# Fitting a minibinder to a glutathione S-transferase

How can a small protein cover an oily surface while satisfying the charged and polar groups around it? That was the problem posed by this site on a glutathione S-transferase from unclassified Betaproteobacteria, where helices and loops set valine, proline and isoleucine beside arginine, glutamate and glutamine.

The target sequence: MIDCYAWKTGNGRKAILMLAECGLPHRIIPIDLSKGEHKTPEYTKINPNQVIPAIIDHDVPGGPLTLFESGAILLYLADKSGKLLPAGARERGTCYQWMFWHSATFVPGVIALHLMAQGRIPREPAQEQAARARARVLYGMLETRLAGSVYLAGNDYCVADVMMAPMLTRRAWHGIDLADFPAVKRWYDAIVARPAAAEAFSDKPLK

The 78-residue starting binder: SDPDERFVRDLMSAVNSGKLSESAAVMKLIDVMARGGGAERTRKIVDAVLSSVDPTDRKQKKRAEFLVDIIREAMSEA

Predicted starting complex, target first:
């Protein structure tokens, strides 16, 4: 049994999608960010960064394993399930490249736009316009890759795609219309159409 | 002295004096963190923000806590 602490943010949707794809026994435990549930002493013991997602896997030799960091969670689940982790060295290396690009380049490049859209920082026009220009460069990098590849790491859907696709639910905040990025659109629509994607890409609140 | 600590000290002084807006401060902090170093650098920057506060100034303390909250959410809620 895997407990998954999540909310329907870009990061939370990654874990929801991955668990549905893996077919592992799990439950989603909502952490309502608007109620500050991520900052309670109870949740802080699970993730000291006070962010989602996090998991507790109760089915591990030696006792329960607690993990945070969405990329680490996704890789852990891929290994445990034997699903969505490329076997070949080329595809595996490319998979890791795009996962780290997501965390180290994409997220920092768009996060100020999320904060502006959420009202957490002011929407100053010059700063918003510069951040949107940066976001457009990042989507262009995705477009270039996906114009030459079915999925991020090659011909097969893998954990890199699971990590990246949920962030595109926030594309309006990034100032992006996927019609401008046809390879990204084809790729995103294919992932959203997967039966396992239904909960992760739904706007329905978590219970 | 540590360049990140000096950067944060100067940044917090500018925000506390009104010379820099909170949104500009957040974008500068995110930019510095995006240059690498991951979770360890983020923790160092958070510690520097919290240690830059005059403990008797409620406004500075509230602002520092706000910036830390924003940074933590930004690095995980993307």
């Amino acid at each position: 049994m895997i407990d998954c602490y999540a909310w329907k943010t870009g990061n939370g949707r990654k874990a929801i999608l991955m668990l549905a794809e893996c077919g592992l026994p799990h439950r989603i435990i909502p952490i309502d960010l608007s109620k500050g549930e991520h900052k309670t002493p109870e949740y802080t013991k699970i993730n000291p960064n006070q962010v989602i997602p996090a998991i507790i896997d109760h089915d591990v030799p030696g006792g329960p394993l607690t993990l945070f960091e969405s990329g680490a969670i996704l890789l852990y689940l891929a290994d445990k399930s034997g699903k969505l982790l490329p076997a070949g060295a080329r595809e595996r290396g490319t998979c890791y490249q795009w996962m780290f690009w997501h965390s180290a380049t994409f997220v920092p490049g768009v996060i100020a736009l999320h904060l502006m859209a959420q009202g957490r920082i002011p929407r100053e026009p010059a700063q918003e316009q510069a951040a949107r220009a940066r976001a457009r460069v990042l989507y262009g990098m995705l477009e270039t890759r996906l114009a030459g590849s079915v999925y991020l790491a090659g011909n097969d859907y893998c954990v890199a795609d699971v990590m990246m696709a949920p962030m595109l639910t926030r594309r309006a905040w990034h100032g992006i219309d996927l019609a401008d990025f046809p390879a990204v659109k084809r790729w995103y629509d294919a992932i959203v159409a997967r039966p396992a994607a239904a909960e992760a890409f739904s706007d329905k609140p978590l219970k | 002295s540590d360049p990140d600590e000096r950067f944060v000290r100067d940044l917090m002084s500018a925000v506390n004096s009104g010379k820099l807006s909170e949104s500009a401060a957040v974008m500068k902090l995110i930019d510095v963190m995006a240059r690498g170093g991951g979770a360890e650098r983020t923790r160092k920057i958070v510690d520097a923000v919290l240690s830059s506060v005059d403990p008797t100034d409620r406004k500075q303390k509230k602002r520092a806590e706000f910036l830390v909250d924003i940074i933590r959410e930004a690095m995980s809620e993307a």

All structures and binding outcomes here were computed, and none was measured. Mutations always refer to the binder, and each mutant was compared with the parent sequence, the best design up to that point.

## 1. S21N and E73P

The predicted verdict on S21N with E73P was an improved binder. Loop residue S21 had hydrogen-bonded to target E124; asparagine packed against E124 and hydrogen-bonded to target Q127. In helix 4, proline gave up a salt bridge to target R120 and only grazed target V51. Both mutations entered the parent sequence, their contributions unseparated.

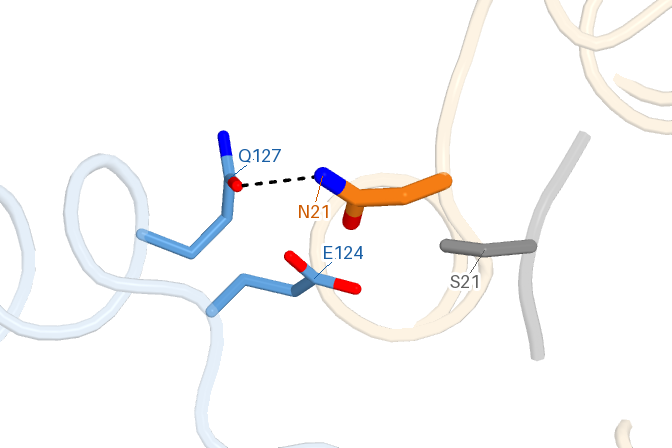
S21N beside target E124 and Q127, with the old side chain gray, the new one orange and target residues blue. Here and below, any dashes link polar atoms that lie close in one sampled model; the text goes by what most predictions agree on, which may be fewer bonds.

## 2. A24L and F66S

Now, when it came to A24L with F66S, predicted binding got far worse. No reliable pose emerged. A24, in helix 2, had rested against target Q127, and F66, in helix 4, against target I121. Leucine may have crowded one spot, or serine uncovered the other.

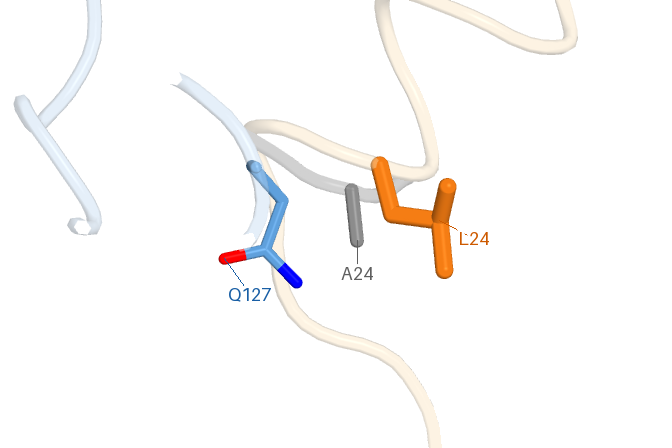
A24L beside target Q127.

## 3. N21S, A34D and S76G

The thing to know about N21S, A34D and S76G is that together they greatly weakened the predicted interaction. The binder could not be placed with confidence. Possible causes included losing N21's bond to target Q127, putting a charge against target P108, and loosening helix 4 with glycine near target N49.

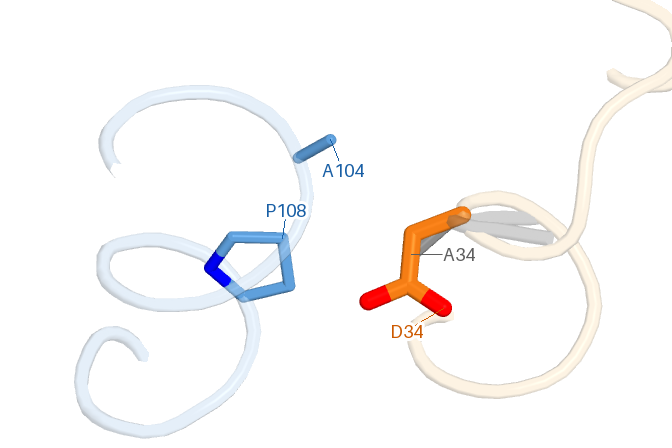
A34D laid onto the parent's pose, near target A104 and P108.

## 4. F66W

Next came F66W, and predicted affinity improved. Tryptophan lay against target I121 as phenylalanine had, its larger ring probably covering more of that hydrophobic side chain. Binder E77 also gained packing with target V51 and P53, and A78 with target V107. W66 joined the parent sequence.

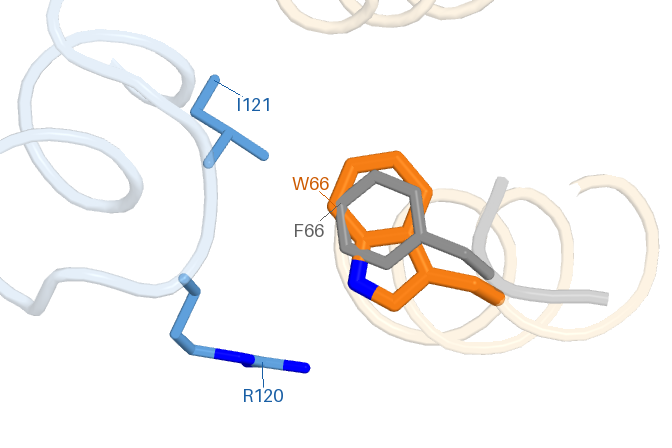
F66W beside target R120 and I121.

## 5. N21S and W66R

If I had to sum up the prediction for N21S with W66R, it would be far worse. Serine hydrogen-bonded to target E124 instead of Q127, while arginine lost the ring's contact with target I121. Either loss could have mattered.

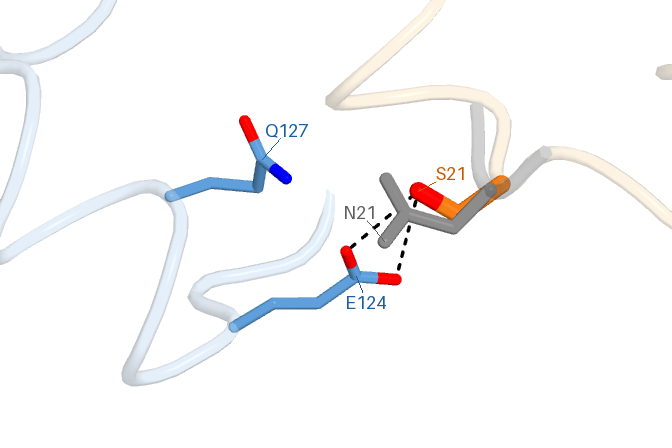
N21S beside target E124 and Q127.

## 6. N21S and S76A

The computed consequence of N21S with S76A was greatly weakened binding. Serine again gave up the bond to target Q127, whereas A76 kept its packing on target N49 and added V51. That cast suspicion on position 21 without isolating it.

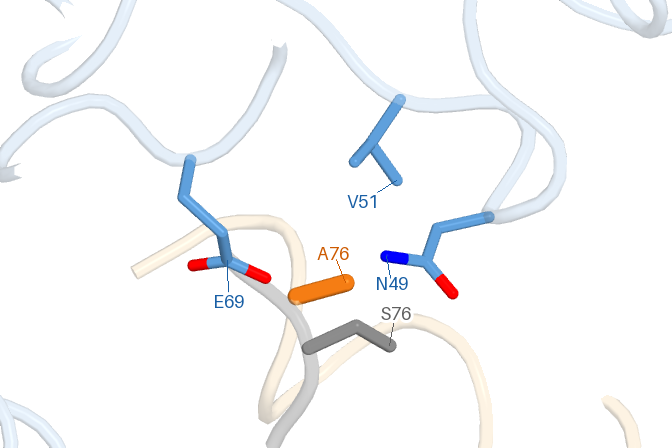
S76A near target N49, V51 and E69.

## 7. K62A, L67Y and R72H

For K62A, L67Y and R72H, the predicted verdict was a badly impaired binder. None of these helix 4 positions had held a steady target contact, and afterwards only H72 brushed target N49. Binder I70 lost its packing on target I121, but contacts formed elsewhere, leaving the size of the drop unexplained.

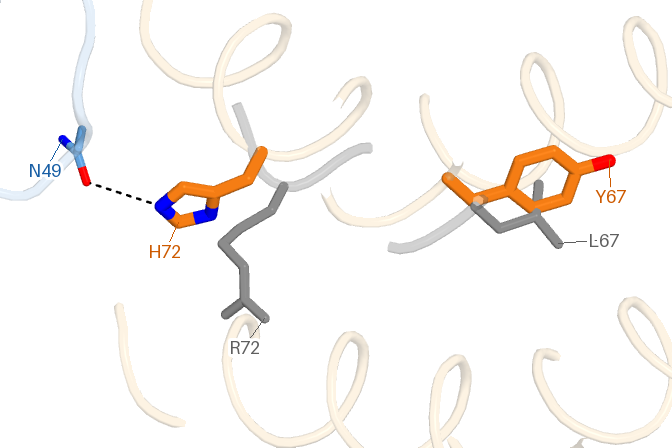
R72H and L67Y, with target N49.

## 8. D31T and A78D

When it came to D31T with A78D, predicted binding got worse. Threonine removed helix 2's salt bridge to target R134. At the binder's tip, aspartate exchanged packing on target V107 for a salt bridge to target K14 and a hydrogen bond to target S70. These polar gains apparently did not repay the losses.

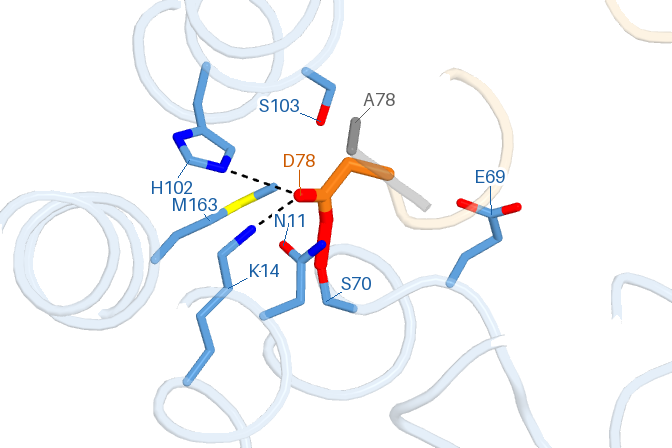
A78D among target residues including K14 and S70.

## 9. I70M, E77M and A78G

Together, I70M, E77M and A78G greatly weakened the predicted interaction. M70 kept isoleucine's partners, target R120 and I121. M77 lost glutamate's hydrogen bonds to target S70 and settled against target S103 and V107, while G78 left V107. The rearranged tail was a plausible cause, though no mutation was isolated.

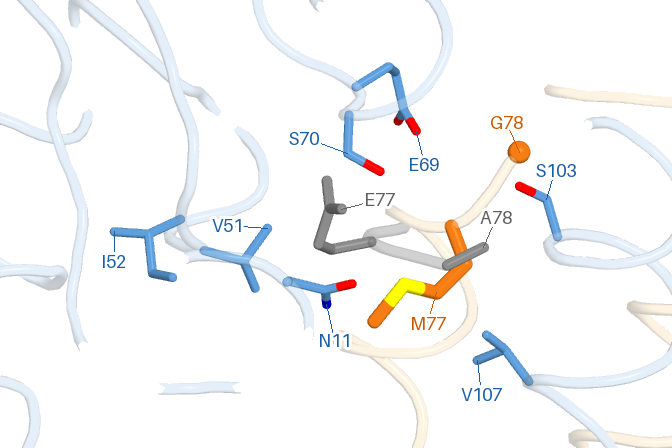
E77M and A78G near target S70, S103 and V107.

## 10. D10E

With D10E, predicted affinity was roughly maintained. Neither acid at this helix 1 position held a contact with the target, and the charge stayed the same. The parent sequence kept D10.

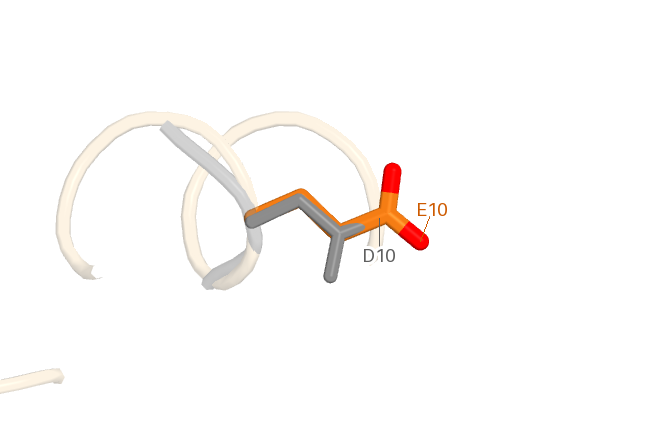
D10E, with no target residue close enough to draw.

## 11. K62A

In a word, the prediction for K62A was neutral, and K62 stayed. Neither side chain steadily touched the target. This suggested that mutant 7's drop involved L67Y or R72H.

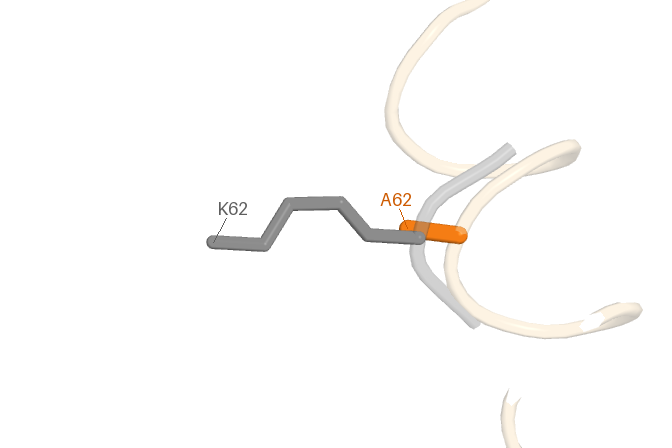
K62A, with no target residue within drawing range.

## 12. N21S

The expected consequence of N21S alone was greatly weakened binding. Serine hydrogen-bonded to target E124, but asparagine's packing there and its bond to target Q127 were gone. The longer amide seemed to span both residues as a hydroxyl could not. This mutation could by itself account for the drops in mutants 3, 5 and 6.

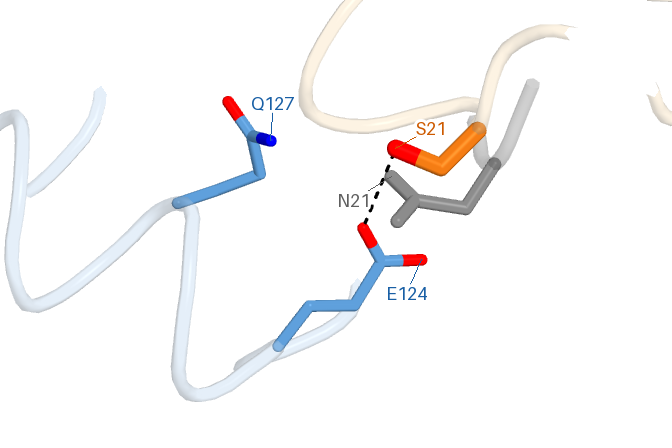
N21S beside target E124 and Q127.

## 13. A34V and P73F

The computed verdict on A34V with P73F was a severely impaired binder. Valine stayed on target P108, and phenylalanine reached target L33, L115, Q118 and R120. However, the pose shifted, pulling binder S23 and A24 off target Q127. The added bulk may have levered away a more valuable patch.

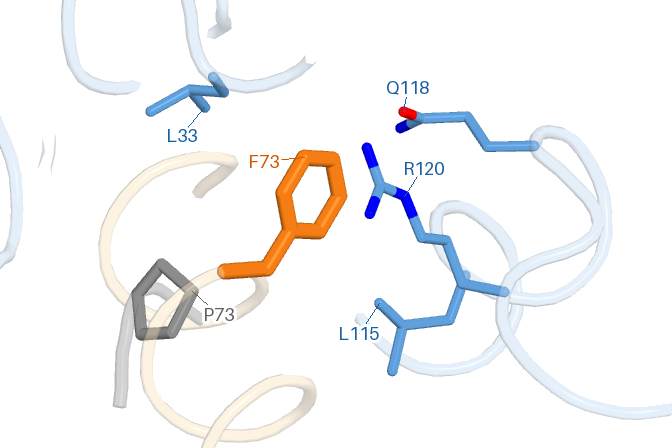
P73F near target L33, L115, Q118 and R120, with the parent laid onto the new pose.

## 14. I30W and S76T

As for I30W with S76T, predicted binding got far worse. No dependable pose was found. I30, in helix 2, had nestled against target P108 and I111, where tryptophan was probably too large, although threonine near target N49 may have contributed.

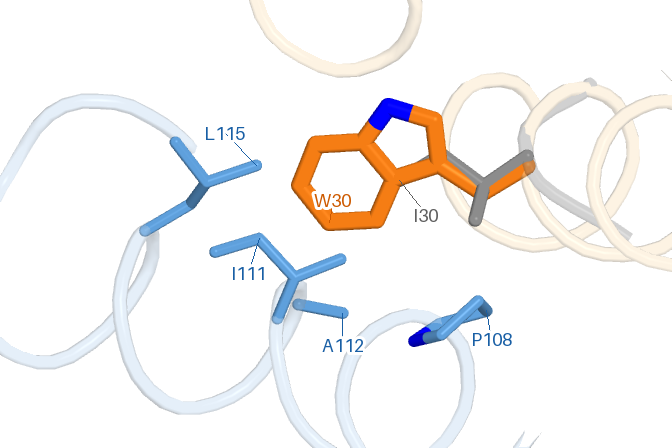
I30W laid onto the parent's pose, near target P108, I111, A112 and L115.

## 15. A34I, A74L and A78I

A34I, A74L and A78I together weakened the predicted interaction. I34 remained on target P108, L74 only skimmed target I111 and L115, and I78 moved from target V107 to P108. Binder I30 lost its hold on P108, suggesting that the larger side chains displaced existing packing.

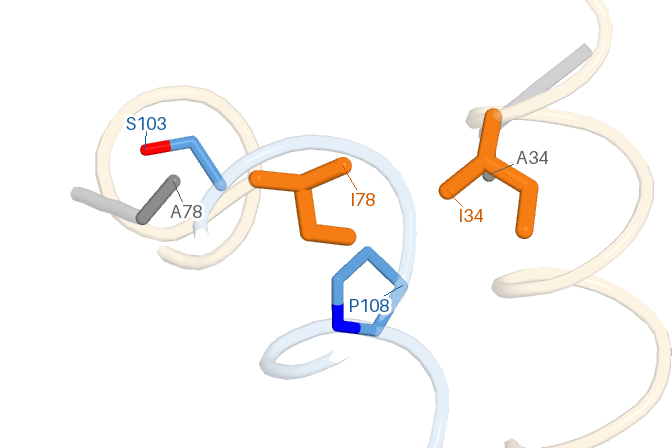
A78I and A34I near target S103 and P108, with the parent laid onto the new pose.

## 16. W66E and A78N

With W66E and A78N, predicted affinity worsened. Glutamate lost the contact with target I121, and asparagine traded packing on target V107 for glancing contacts in a largely polar pocket. Both mutations gave up hydrophobic packing, a likely cost.

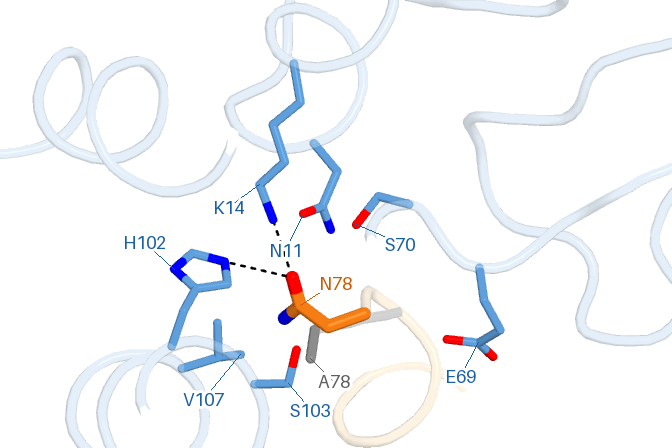
A78N among target residues including N11, S103 and V107.

## 17. S76A

I would sum up the prediction for S76A as neutral. Alanine kept the packing on target N49 and added V51, so the hydroxyl seemed dispensable. The parent sequence stayed unchanged.

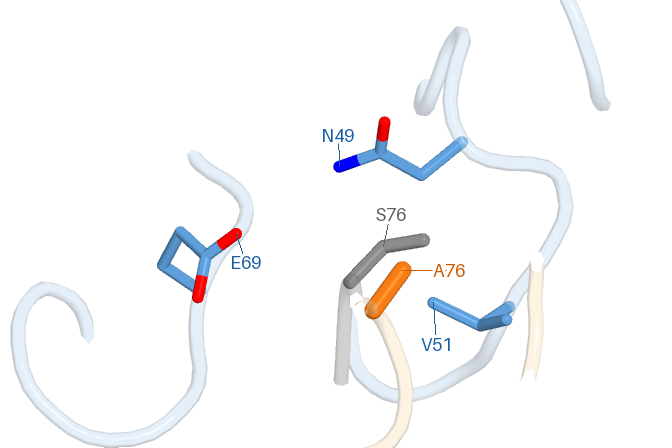
S76A near target N49, V51 and E69.

## 18. E40D, R41T and S76A

The predicted consequence of E40D, R41T and S76A was strengthened binding, and all three were kept. Positions 40 and 41, in helix 3, had no steady target contact before or after, and residue 76 still lay against target N49. Since S76A alone was neutral, the helix 3 pair probably contributed, but the contacts did not show how.

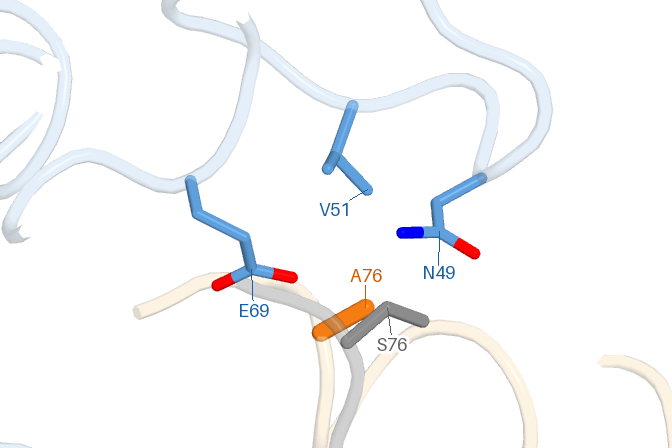
S76A with target N49, V51 and E69.

## What the predictions favored

The best design was mutant 18, carrying S21N, E40D, R41T, F66W, E73P and S76A. It had a confidently modelled interface and was predicted to bind far better than the starting binder.

Its sequence: SDPDERFVRDLMSAVNSGKLNESAAVMKLIDVMARGGGADTTRKIVDAVLSSVDPTDRKQKKRAEWLVDIIRPAMAEA

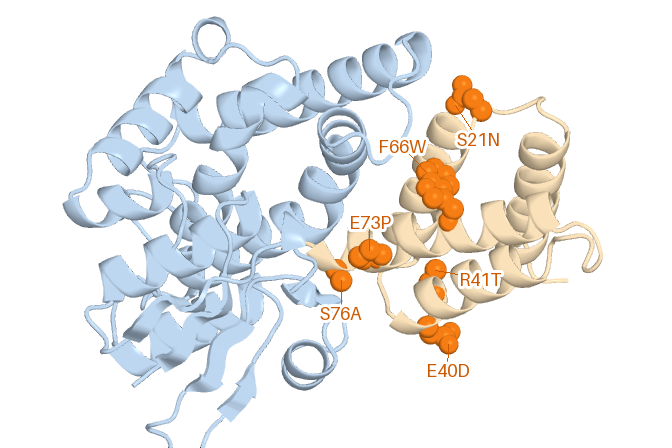
The final complex, with the target pale blue, the binder pale orange and side chains that differ from the start as orange spheres.

Single mutations gave the firmest lessons. The predictions favored asparagine at binder position 21, spanning target E124 and Q127, and a large aromatic ring at 66, against target I121.

The remaining advice rested on the modelled interface and on combined mutations. Binder V26 and I70 added hydrophobic cover around target I121, while S23, A24 and M27 surrounded target Q127. The target's nonpolar stretch of V107, P108 and I111 appeared to suit I30, M75 and small alanines at 34 and 78, with binder D31 supplying an acid for target R134.

The predictions disfavored serine at 21 and, less certainly, loss of the ring at 66, extra bulk at 24, 30, 34 or 73, and polar replacements for A78. This target seemed to want close hydrophobic packing that left the polar anchor at its Q127 undisturbed.